Biochemist: A single tryptophan sits at the rim of this arginine-rich site, on an HPF/RaiA family ribosome-associated protein from Hydrogenophilus.

The target: MEQPKEKKGWFGLRRTKSALKRLPIEVVCSESNAPLQPEVEGRFRRLIAQVKGRVAWTRIKLLDVRDETGVLMKRCVVQMRLRHSPQVVFAVTAHSAREALAEASARLERVLARRLQQSVPVGV

The starting minibinder, of 86 residues: MEKKKTFSSDEARIDAVLEVLEKLNEAEMSIQELPDGRIAVTLRLGKSPKDEDNATIYRFILPSKGITLEDLKELYKNIQKVINSL

Predicted starting complex, target first:
């Protein structure tokens, strides 16, 4: 839910106070991946900066999962809410965290290139 | 009578669907709330990971008034079946 809670006893819906310095990105790392959190933030923030104003919010998760044979793998989940376009979700699974992150960022670039070419104009 | 979990608010429905999509492998998906309140999940599958011009689009529609755990299980199964058919 993107609509901020605004509590008033009167008619004005209000967006709550402006989040003057909002991070457009939320990064969630499992404990084993916590040292990578700054790298994840930096990588995806740089990507998002290239499309300034078109991304409302992004969440990146870096998780441990097991494949069908029980091998421990790394999974990078990308969720991105775009302005004026459907929200994007995908995940990449790889043997290492850096592999998963590299592929996820490359895929996000391709997705953004396609989506921003196909964006539906505001309110039409 | 067994207690059923139903996700009814806009935020709860979107979050519940996103939780399902997080578990799915390797496919580009998008989620959109339609004007009538239904939720559309779109799955884009190409013949290769980089096939930008020849992807097939699949759509899965979820109800406007509430999404049950059974709805979510069915969504997961149906998307996974499509992904696995490649």
């Amino acid at each position: 839910m993107e609509q901020p809670k605004e509590k008033k006893g009167w008619f004005g819906l209000r967006r709550t106070k402006s989040a003057l310095k909002r991070l457009p990105i939320e990064v969630v790392c499992s404990e084993s991946n916590a040292p990578l959190q700054p790298e994840v933030e930096g990588r995806f923030r740089r990507l998002i900066a290239q499309v300034k104003g078109r991304v409302a919010w992004t969440r990146i998760k870096l998780l441990d999962v097991r494949d069908e044979t029980g091998v421990l793998m790394k999974r990078c989940v990308v969720q991105m809410r775009l302005r004026h376009s459907p929200q994007v979700v995908f995940a990449v699974t790889a043997h290492s965290a850096r592999e998963a992150l590299a592929e996820a960022s490359a895929r996000l670039e391709r997705v953004l290139a396609r989506r921003l070419q196909q964006s539906v104009p505001v309110g039409v | 009578m067994e207690k059923k979990k139903t996700f009814s608010s806009d935020e709860a429905r979107i979050d519940a669907v996103l939780e399902v999509l997080e578990k799915l492998n390797e496919a580009e998906m998008s989620i959109q709330e339609l004007p009538d309140g239904r939720i559309a999940v779109t799955l884009r599958l190409g013949k290769s990971p980089k096939d930008e011009d020849n992807a097939t689009i699949y759509r899965f529609i979820l109800p406007s008034k509430g999404i049950t755990l059974e709805d979510l299980k069915e969504l997961y199964k149906n998307i996974q079946k499509v992904i696995n058919s490649l």

Structural biologist: The structures and binding changes here are all computed, not measured.

Biochemist: The first round is L18K+N25D+E26D+A27V. The binder's helical L18 rests on target Q79 and Q87. In its loop, N25 hydrogen-bonds to target R75 and T93, E26 to T93 and R107, and A27 makes only glancing contact. Would these substitutions make the binder better?

Structural biologist: Probably, yes, and this becomes the current lead. Binder D25 keeps the T93 bond and forms a salt bridge with target R75, while D26 bridges to R107 and pairs backbones with A91. K18 and V27 only graze the target. Matching acids to arginines plausibly helps, though no single substitution can take the credit.

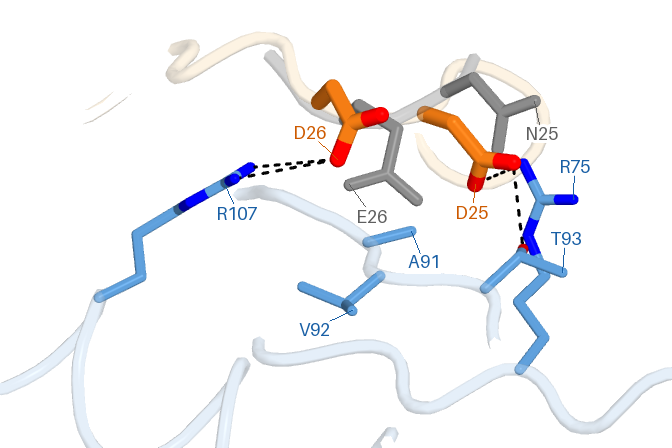
E26D and N25D beside target R75, A91, T93 and R107, with old side chains gray, new ones orange and target residues blue. Dashes in these pictures mark polar contacts in a single prediction; only those that persist from model to model count as bonds in the text.

Biochemist: In the binder, loop residue L24 brushes target A91, and M29 in the first strand shares a backbone hydrogen bond with target V89. Does L24M+M29W give a better or a worse binder?

Structural biologist: A far worse one, by prediction, with no reliable docked arrangement. Tryptophan may be too bulky where the strands meet, but its effect isn't isolated.

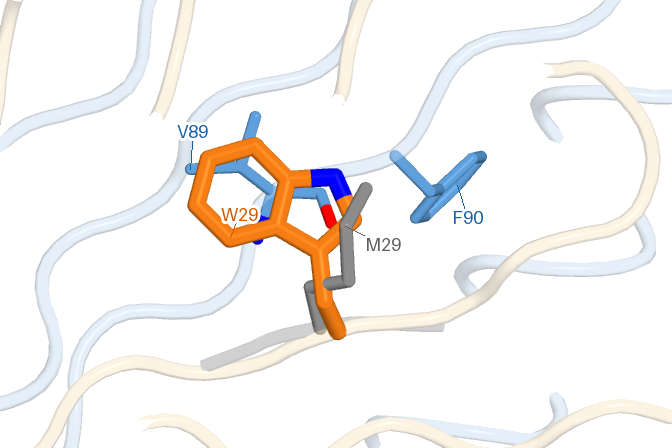
M29W beside target V89 and F90.

Biochemist: For M29A, at that same backbone contact with target V89, which way does binding move?

Structural biologist: Upward: predicted binding improves, and A29 is carried forward. The backbone bond survives, although binder I31 stops leaning on target V89. The methionine side chain seems dispensable, and a methyl group may let the strands settle together more easily.

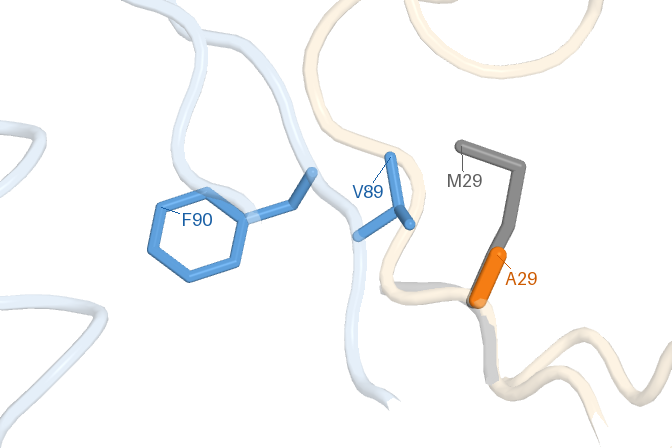
M29A with target V89 and F90.

Biochemist: Binder I14, in the first helix, skims target Q87, and Q32, in the first strand, lies against target P86. Is I14Y+Q32L an improvement or a regression over the current lead?

Structural biologist: A predicted regression. Y14 presses against Q87 and hydrogen-bonds to it, and L32 still meets P86, so the contacts don't explain the loss.

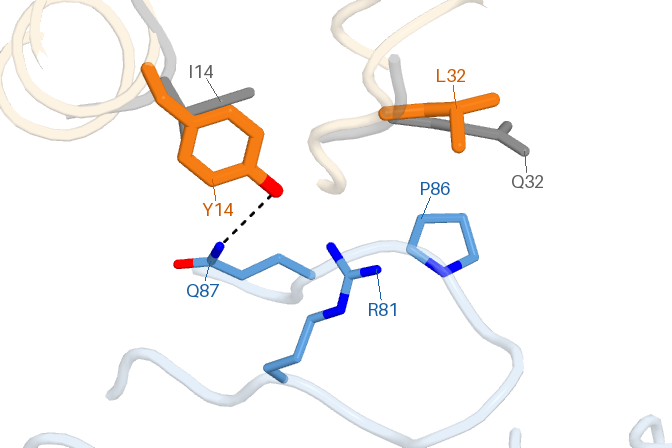
I14Y and Q32L near target R81, P86 and Q87.

Biochemist: Would L24F, at the loop position that brushes target A91, make the binder better?

Structural biologist: Probably not; it looks unchanged, so the current lead stays. The ring makes the same marginal contact, and extra hydrophobic surface presumably earns little unless it is buried.

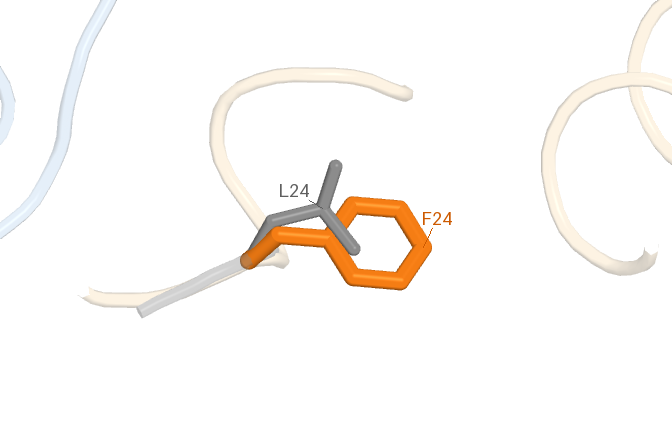
L24F, with no target residue close enough to be drawn.

Biochemist: The binder's helical E22 forms a salt bridge with target K61, rests on V77 and hydrogen-bonds to Q79. Its second-strand R44 lies against target R114, positive against positive. Is E22N+R44W a better or a worse binder?

Structural biologist: Much worse in the prediction, which finds no convincing complex. Asparagine is shorter and neutral, so losing the K61 pairing may outweigh any relief of repulsion. The tryptophan could also be responsible.

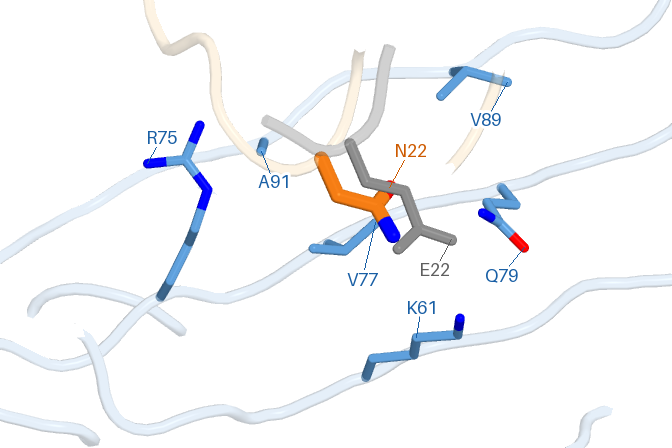
E22N among target K61, R75, V77 and Q79.

Biochemist: Binder L21 sits on target V89 from the helix, and first-strand I31 pairs backbones with target Q87. In which direction does L21F+I31Y take binding?

Structural biologist: Steeply downward, as modelled. Y31 adds hydrogen bonds to target Q79 and Q87, but F21 scarcely reaches V89, and binder D26 loses its backbone bond to target A91. Two aromatic rings around V89 may push the binder out of alignment.

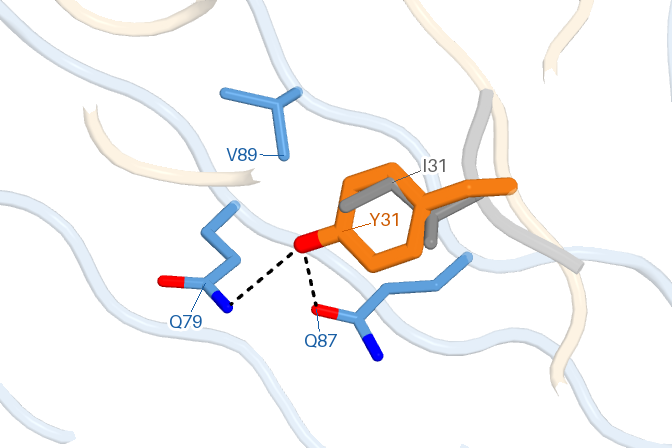
I31Y beside target Q79, Q87 and V89.

Biochemist: Next is L24F+S30T. Binder L24 still grazes target A91, and S30, in the first strand, hydrogen-bonds to target R115. Improvement or regression?

Structural biologist: A computed improvement, and both enter the current lead. T30 keeps the R115 bond and adds contact with target P86, while F24 stays peripheral. Binder D25 and E52 also settle against target T93 and R110, respectively. Since L24F alone changes little, threonine is the likelier cause, alone or in combination. Its branched side chain suits a strand.

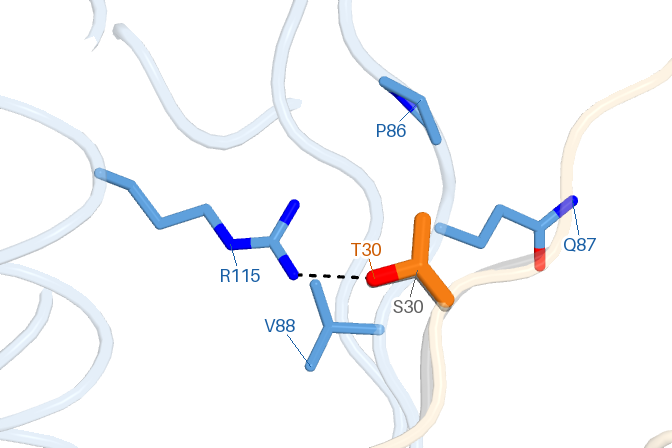
S30T with target P86, Q87, V88 and R115.

Biochemist: Binder loop residue D25 bridges to target R75, and both touches and hydrogen-bonds to T93. Would D25E make the binder better?

Structural biologist: Probably not; it looks far worse. E25 keeps the T93 contacts but loses the salt bridge, and neighbouring D26 no longer nestles against target R107. The charge is identical, so one extra methylene apparently misplaces the carboxylate.

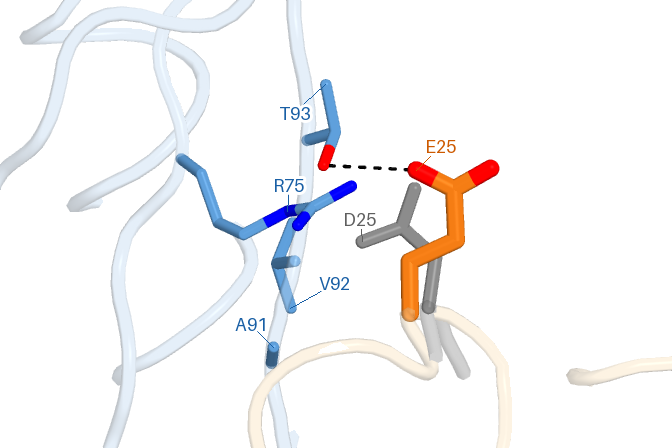
D25E near target R75, A91, V92 and T93.

Biochemist: Back to binder E22, which engages target K61, V77 and Q79. Does E22P make a better or a worse binder?

Structural biologist: A far worse binder is predicted. P22 touches target V77 and V89, but the salt bridge and hydrogen bond vanish, and binder D26 loses its packing against target R107. Proline lacks the charge and may also distort the helix.

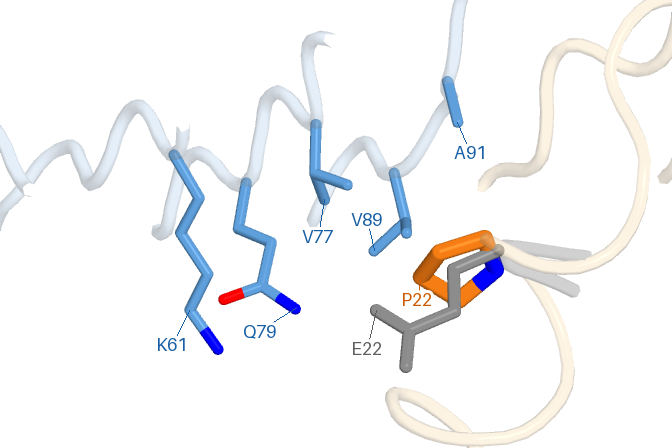
E22P among target K61, V77, Q79 and V89.

Biochemist: Binder D26 holds the backbone of target A91 and bridges to R107, while binder R44 adjoins target R114. Which way does binding go with D26Q+R44D?

Structural biologist: Sharply downward in the prediction, with no dependable placement. An acid facing R114 sounds attractive, but it may not compensate for neutralizing the loop aspartate, or may itself unsettle the strand.

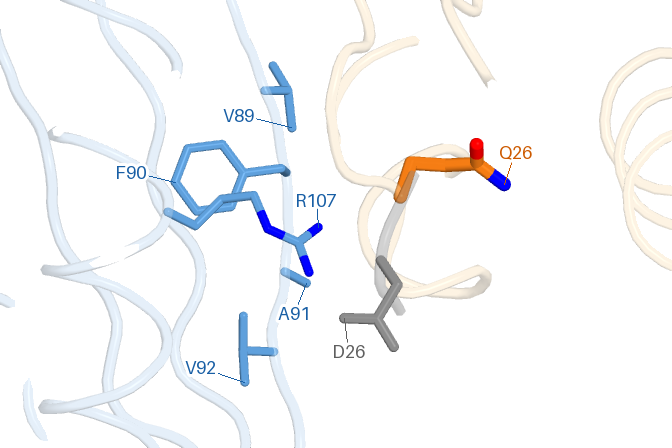
D26Q laid onto the earlier design's pose, near target F90, A91 and R107.

Biochemist: Binder I31 pairs backbones with target Q87, and loop residue G46 has no lasting target contact. Is I31V+G46A an improvement or a regression?

Structural biologist: A predicted improvement, giving a new current lead. V31 keeps the backbone bond, and A46 still has no steady partner. Binder E22 now also lies against target K61, while binder T30 loses its P86 packing and R115 bond. A trimmer strand or a stiffer loop might help, but the contacts don't settle it.

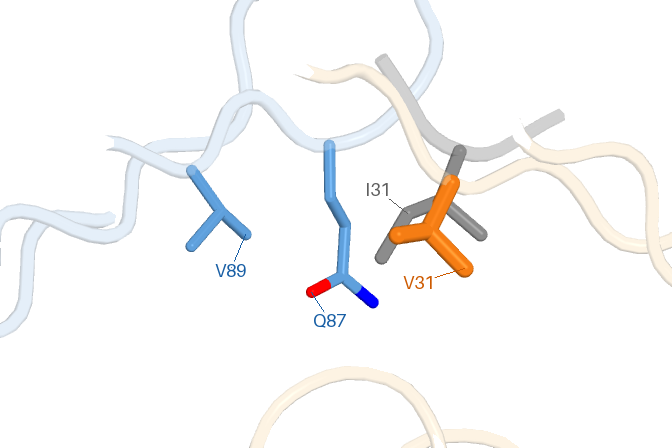
I31V beside target Q87 and V89.

Biochemist: Would D26V+A29F make the binder better? D26 engages target A91 and R107, and A29 pairs with target V89.

Structural biologist: Probably not; it looks far worse, and no trustworthy complex emerges. Valine cannot form the salt bridge, and phenylalanine may crowd the paired strands. Either could be enough.

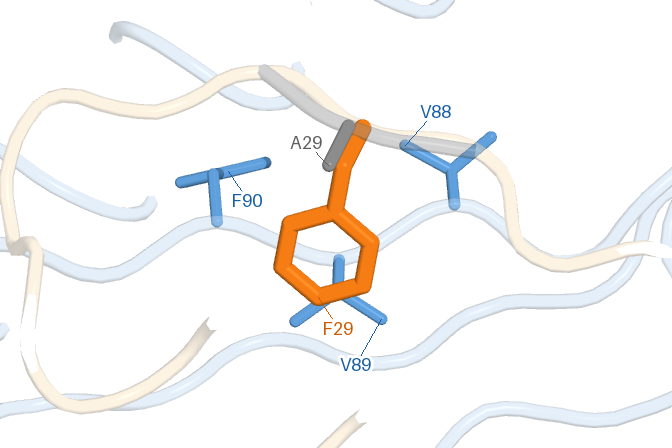
A29F overlaid on the earlier design's pose, with target V88, V89 and F90.

Biochemist: Consider E22K+E28Y+T30L+Q32L. Binder E22 pairs with target K61. Along the binder's first strand, E28 rests on target V111 and bridges to R114 and R115, T30 skims the surface, and Q32 meets target P86. Better or worse?

Structural biologist: Far worse, as computed, with no clear binding geometry. Removing two acids and adding a lysine probably suits this positive surface poorly, though the four effects can't be separated.

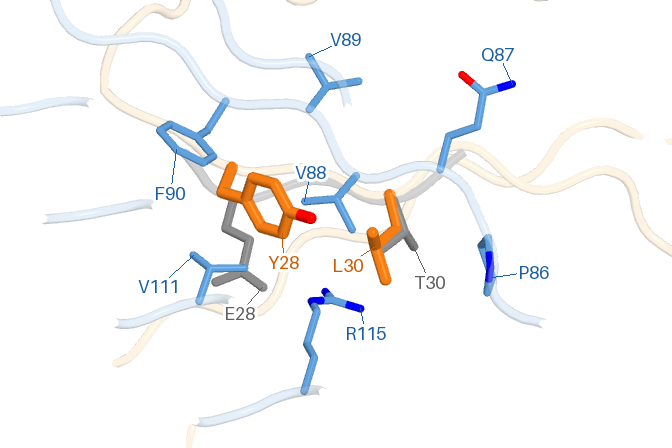
E28Y and T30L laid onto the earlier design's pose, near target P86, F90, V111 and R115.

Biochemist: In the current lead, K18 hydrogen-bonds to target Q79 and Q87, close to positive R59, and loop residue E52 bridges to target R107 and R110. E22 and R44 still face target K61 and R114. Where does K18E+E22K+R44P+E52A send binding?

Structural biologist: A long way downward, by prediction, and the binder can't be placed reliably. K22 would confront K61, alanine forfeits the arginine pairings, and proline may disrupt the strand. Any benefit from an acid near R59 is hidden.

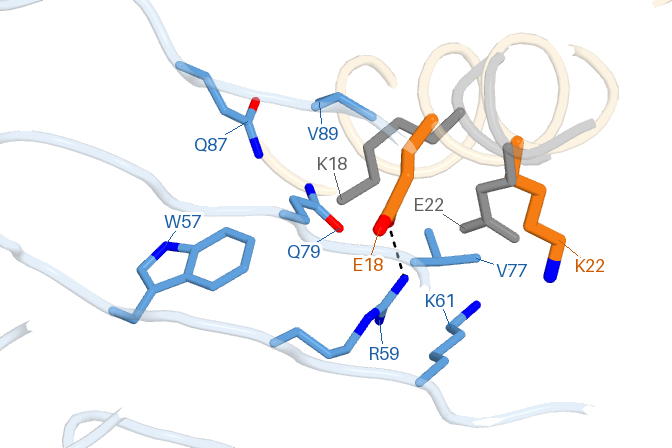
E22K and K18E among target W57, R59, K61 and Q79.

Biochemist: Is L21V+E28L+V31I+E52P an improvement or a regression? Binder L21 and V31 contact target V89 and Q87, respectively, while E28 and E52 pair with the target's helical arginines.

Structural biologist: A large predicted regression. V21 and I31 retain those contacts. L28 lies against target F90 and V111 but has no salt bridges, and P52 loses steady contact. Hydrophobic packing seems a poor replacement for those charge pairs.

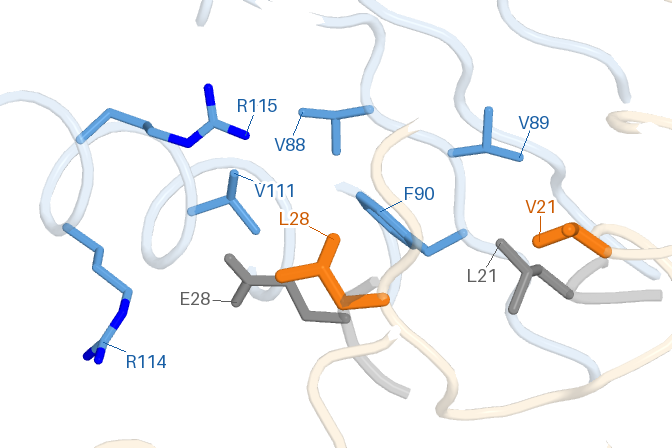
E28L and L21V with target V89, F90, V111, R114 and R115.

Biochemist: Would E28N alone make the binder better, given that E28 touches target V111 and bridges to R114 and R115?

Structural biologist: Probably not; it looks far worse, without a credible docked structure. Here the position is isolated, and the inference is that it needs glutamate's charge, its reach, or both.

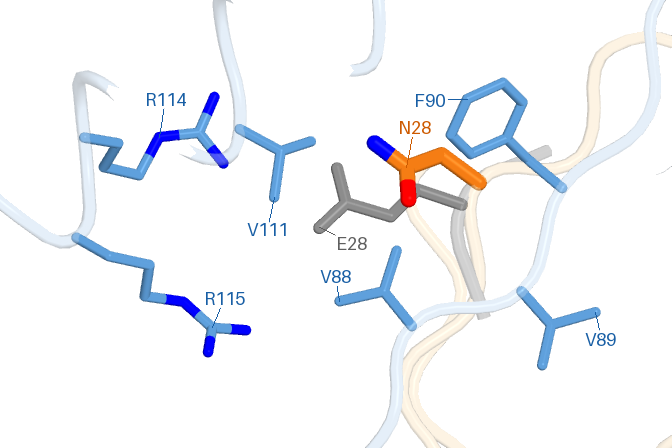
E28N overlaid on the earlier design's pose, near target V111, R114 and R115.

Biochemist: Take E22R+V31M+E52D+Y58K. Binder E22 pairs with target K61, V31 with Q87, and E52 with R107 and R110. Y58, in the binder's third strand, has no consistent target contact. Is the result better or worse?

Structural biologist: It is expected to be much worse, with no well-defined interface. Arginine beside K61 is a reasonable suspect, but the shorter acid or changes to the binder's own packing could contribute.

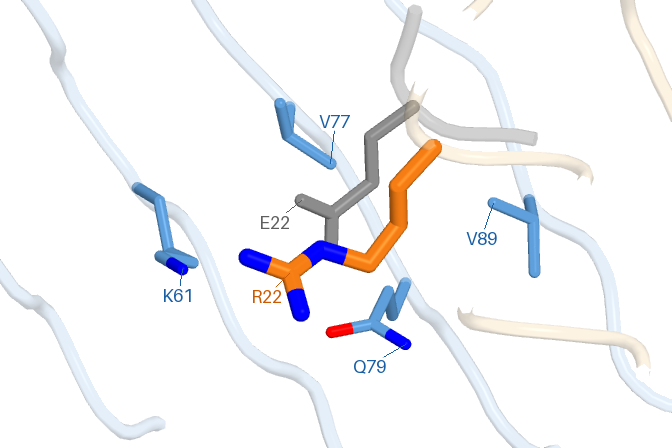
E22R beside target K61, V77, Q79 and V89.

Biochemist: Binder K18 contacts target Q79, Q87 and V89, E28 holds R114 and R115, A29 pairs with V89, and Q32 meets P86. What direction does binding take with K18M+E28Q+A29Y+Q32N?

Structural biologist: Strongly downward, as modelled, again without a secure placement. Neutralizing position 28 and putting a ring at 29 both echo earlier losses, although neither can be singled out here.

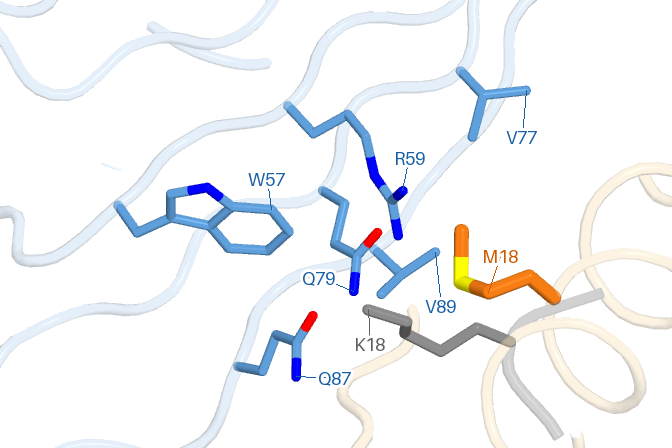
K18M among target W57, R59, Q79, Q87 and V89.

Biochemist: Which design comes out best overall?

Structural biologist: The current lead from round twelve, carrying L18K+L24F+N25D+E26D+A27V+M29A+S30T+I31V+G46A. It is predicted to bind far better than the start, and its interface is modelled with confidence.

Its sequence: MEKKKTFSSDEARIDAVKEVLEKFDDVEATVQELPDGRIAVTLRLAKSPKDEDNATIYRFILPSKGITLEDLKELYKNIQKVINSL

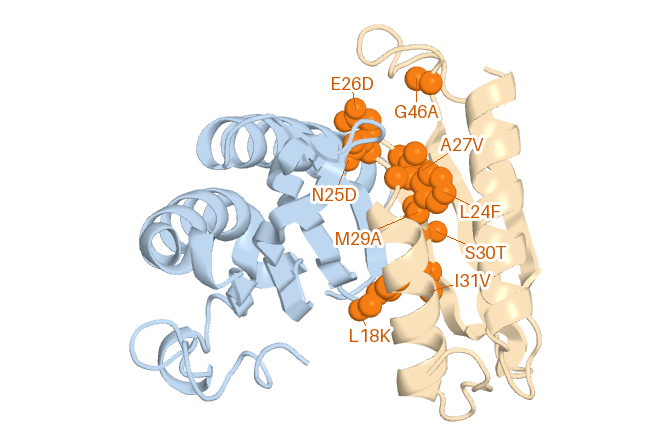
The whole final complex, with the target pale blue, the binder pale orange and side chains that differ from the start as orange spheres.

Biochemist: So what does this target want from a binder?

Structural biologist: The predictions favor well-placed acids around a paired strand. Binder E22 meets target K61, D25 meets R75, D26 meets R107, E28 meets R114 and R115, and E52 meets R107 and R110. Single substitutions support the choices at 22, 25 and 28, while the evidence for 26 and 52 comes from combinations.

The backbones of binder D26, A29 and V31 pair with target A91, V89 and Q87. Compact side chains appear to suit that stretch, most clearly alanine at 29, with threonine at 30 and valine at 31 alongside. From the helix, binder L21 covers target V89, and K18 hydrogen-bonds to Q79 and Q87.

The predictions disfavor variants that remove or reverse those acidic charges, lengthen D25, put proline at 22, or bring aromatic rings to 21, 29 or 31, though the rings appear only alongside other substitutions. Added contacts alone promise little, and keeping the backbone pairing and salt bridges aligned seems to matter more.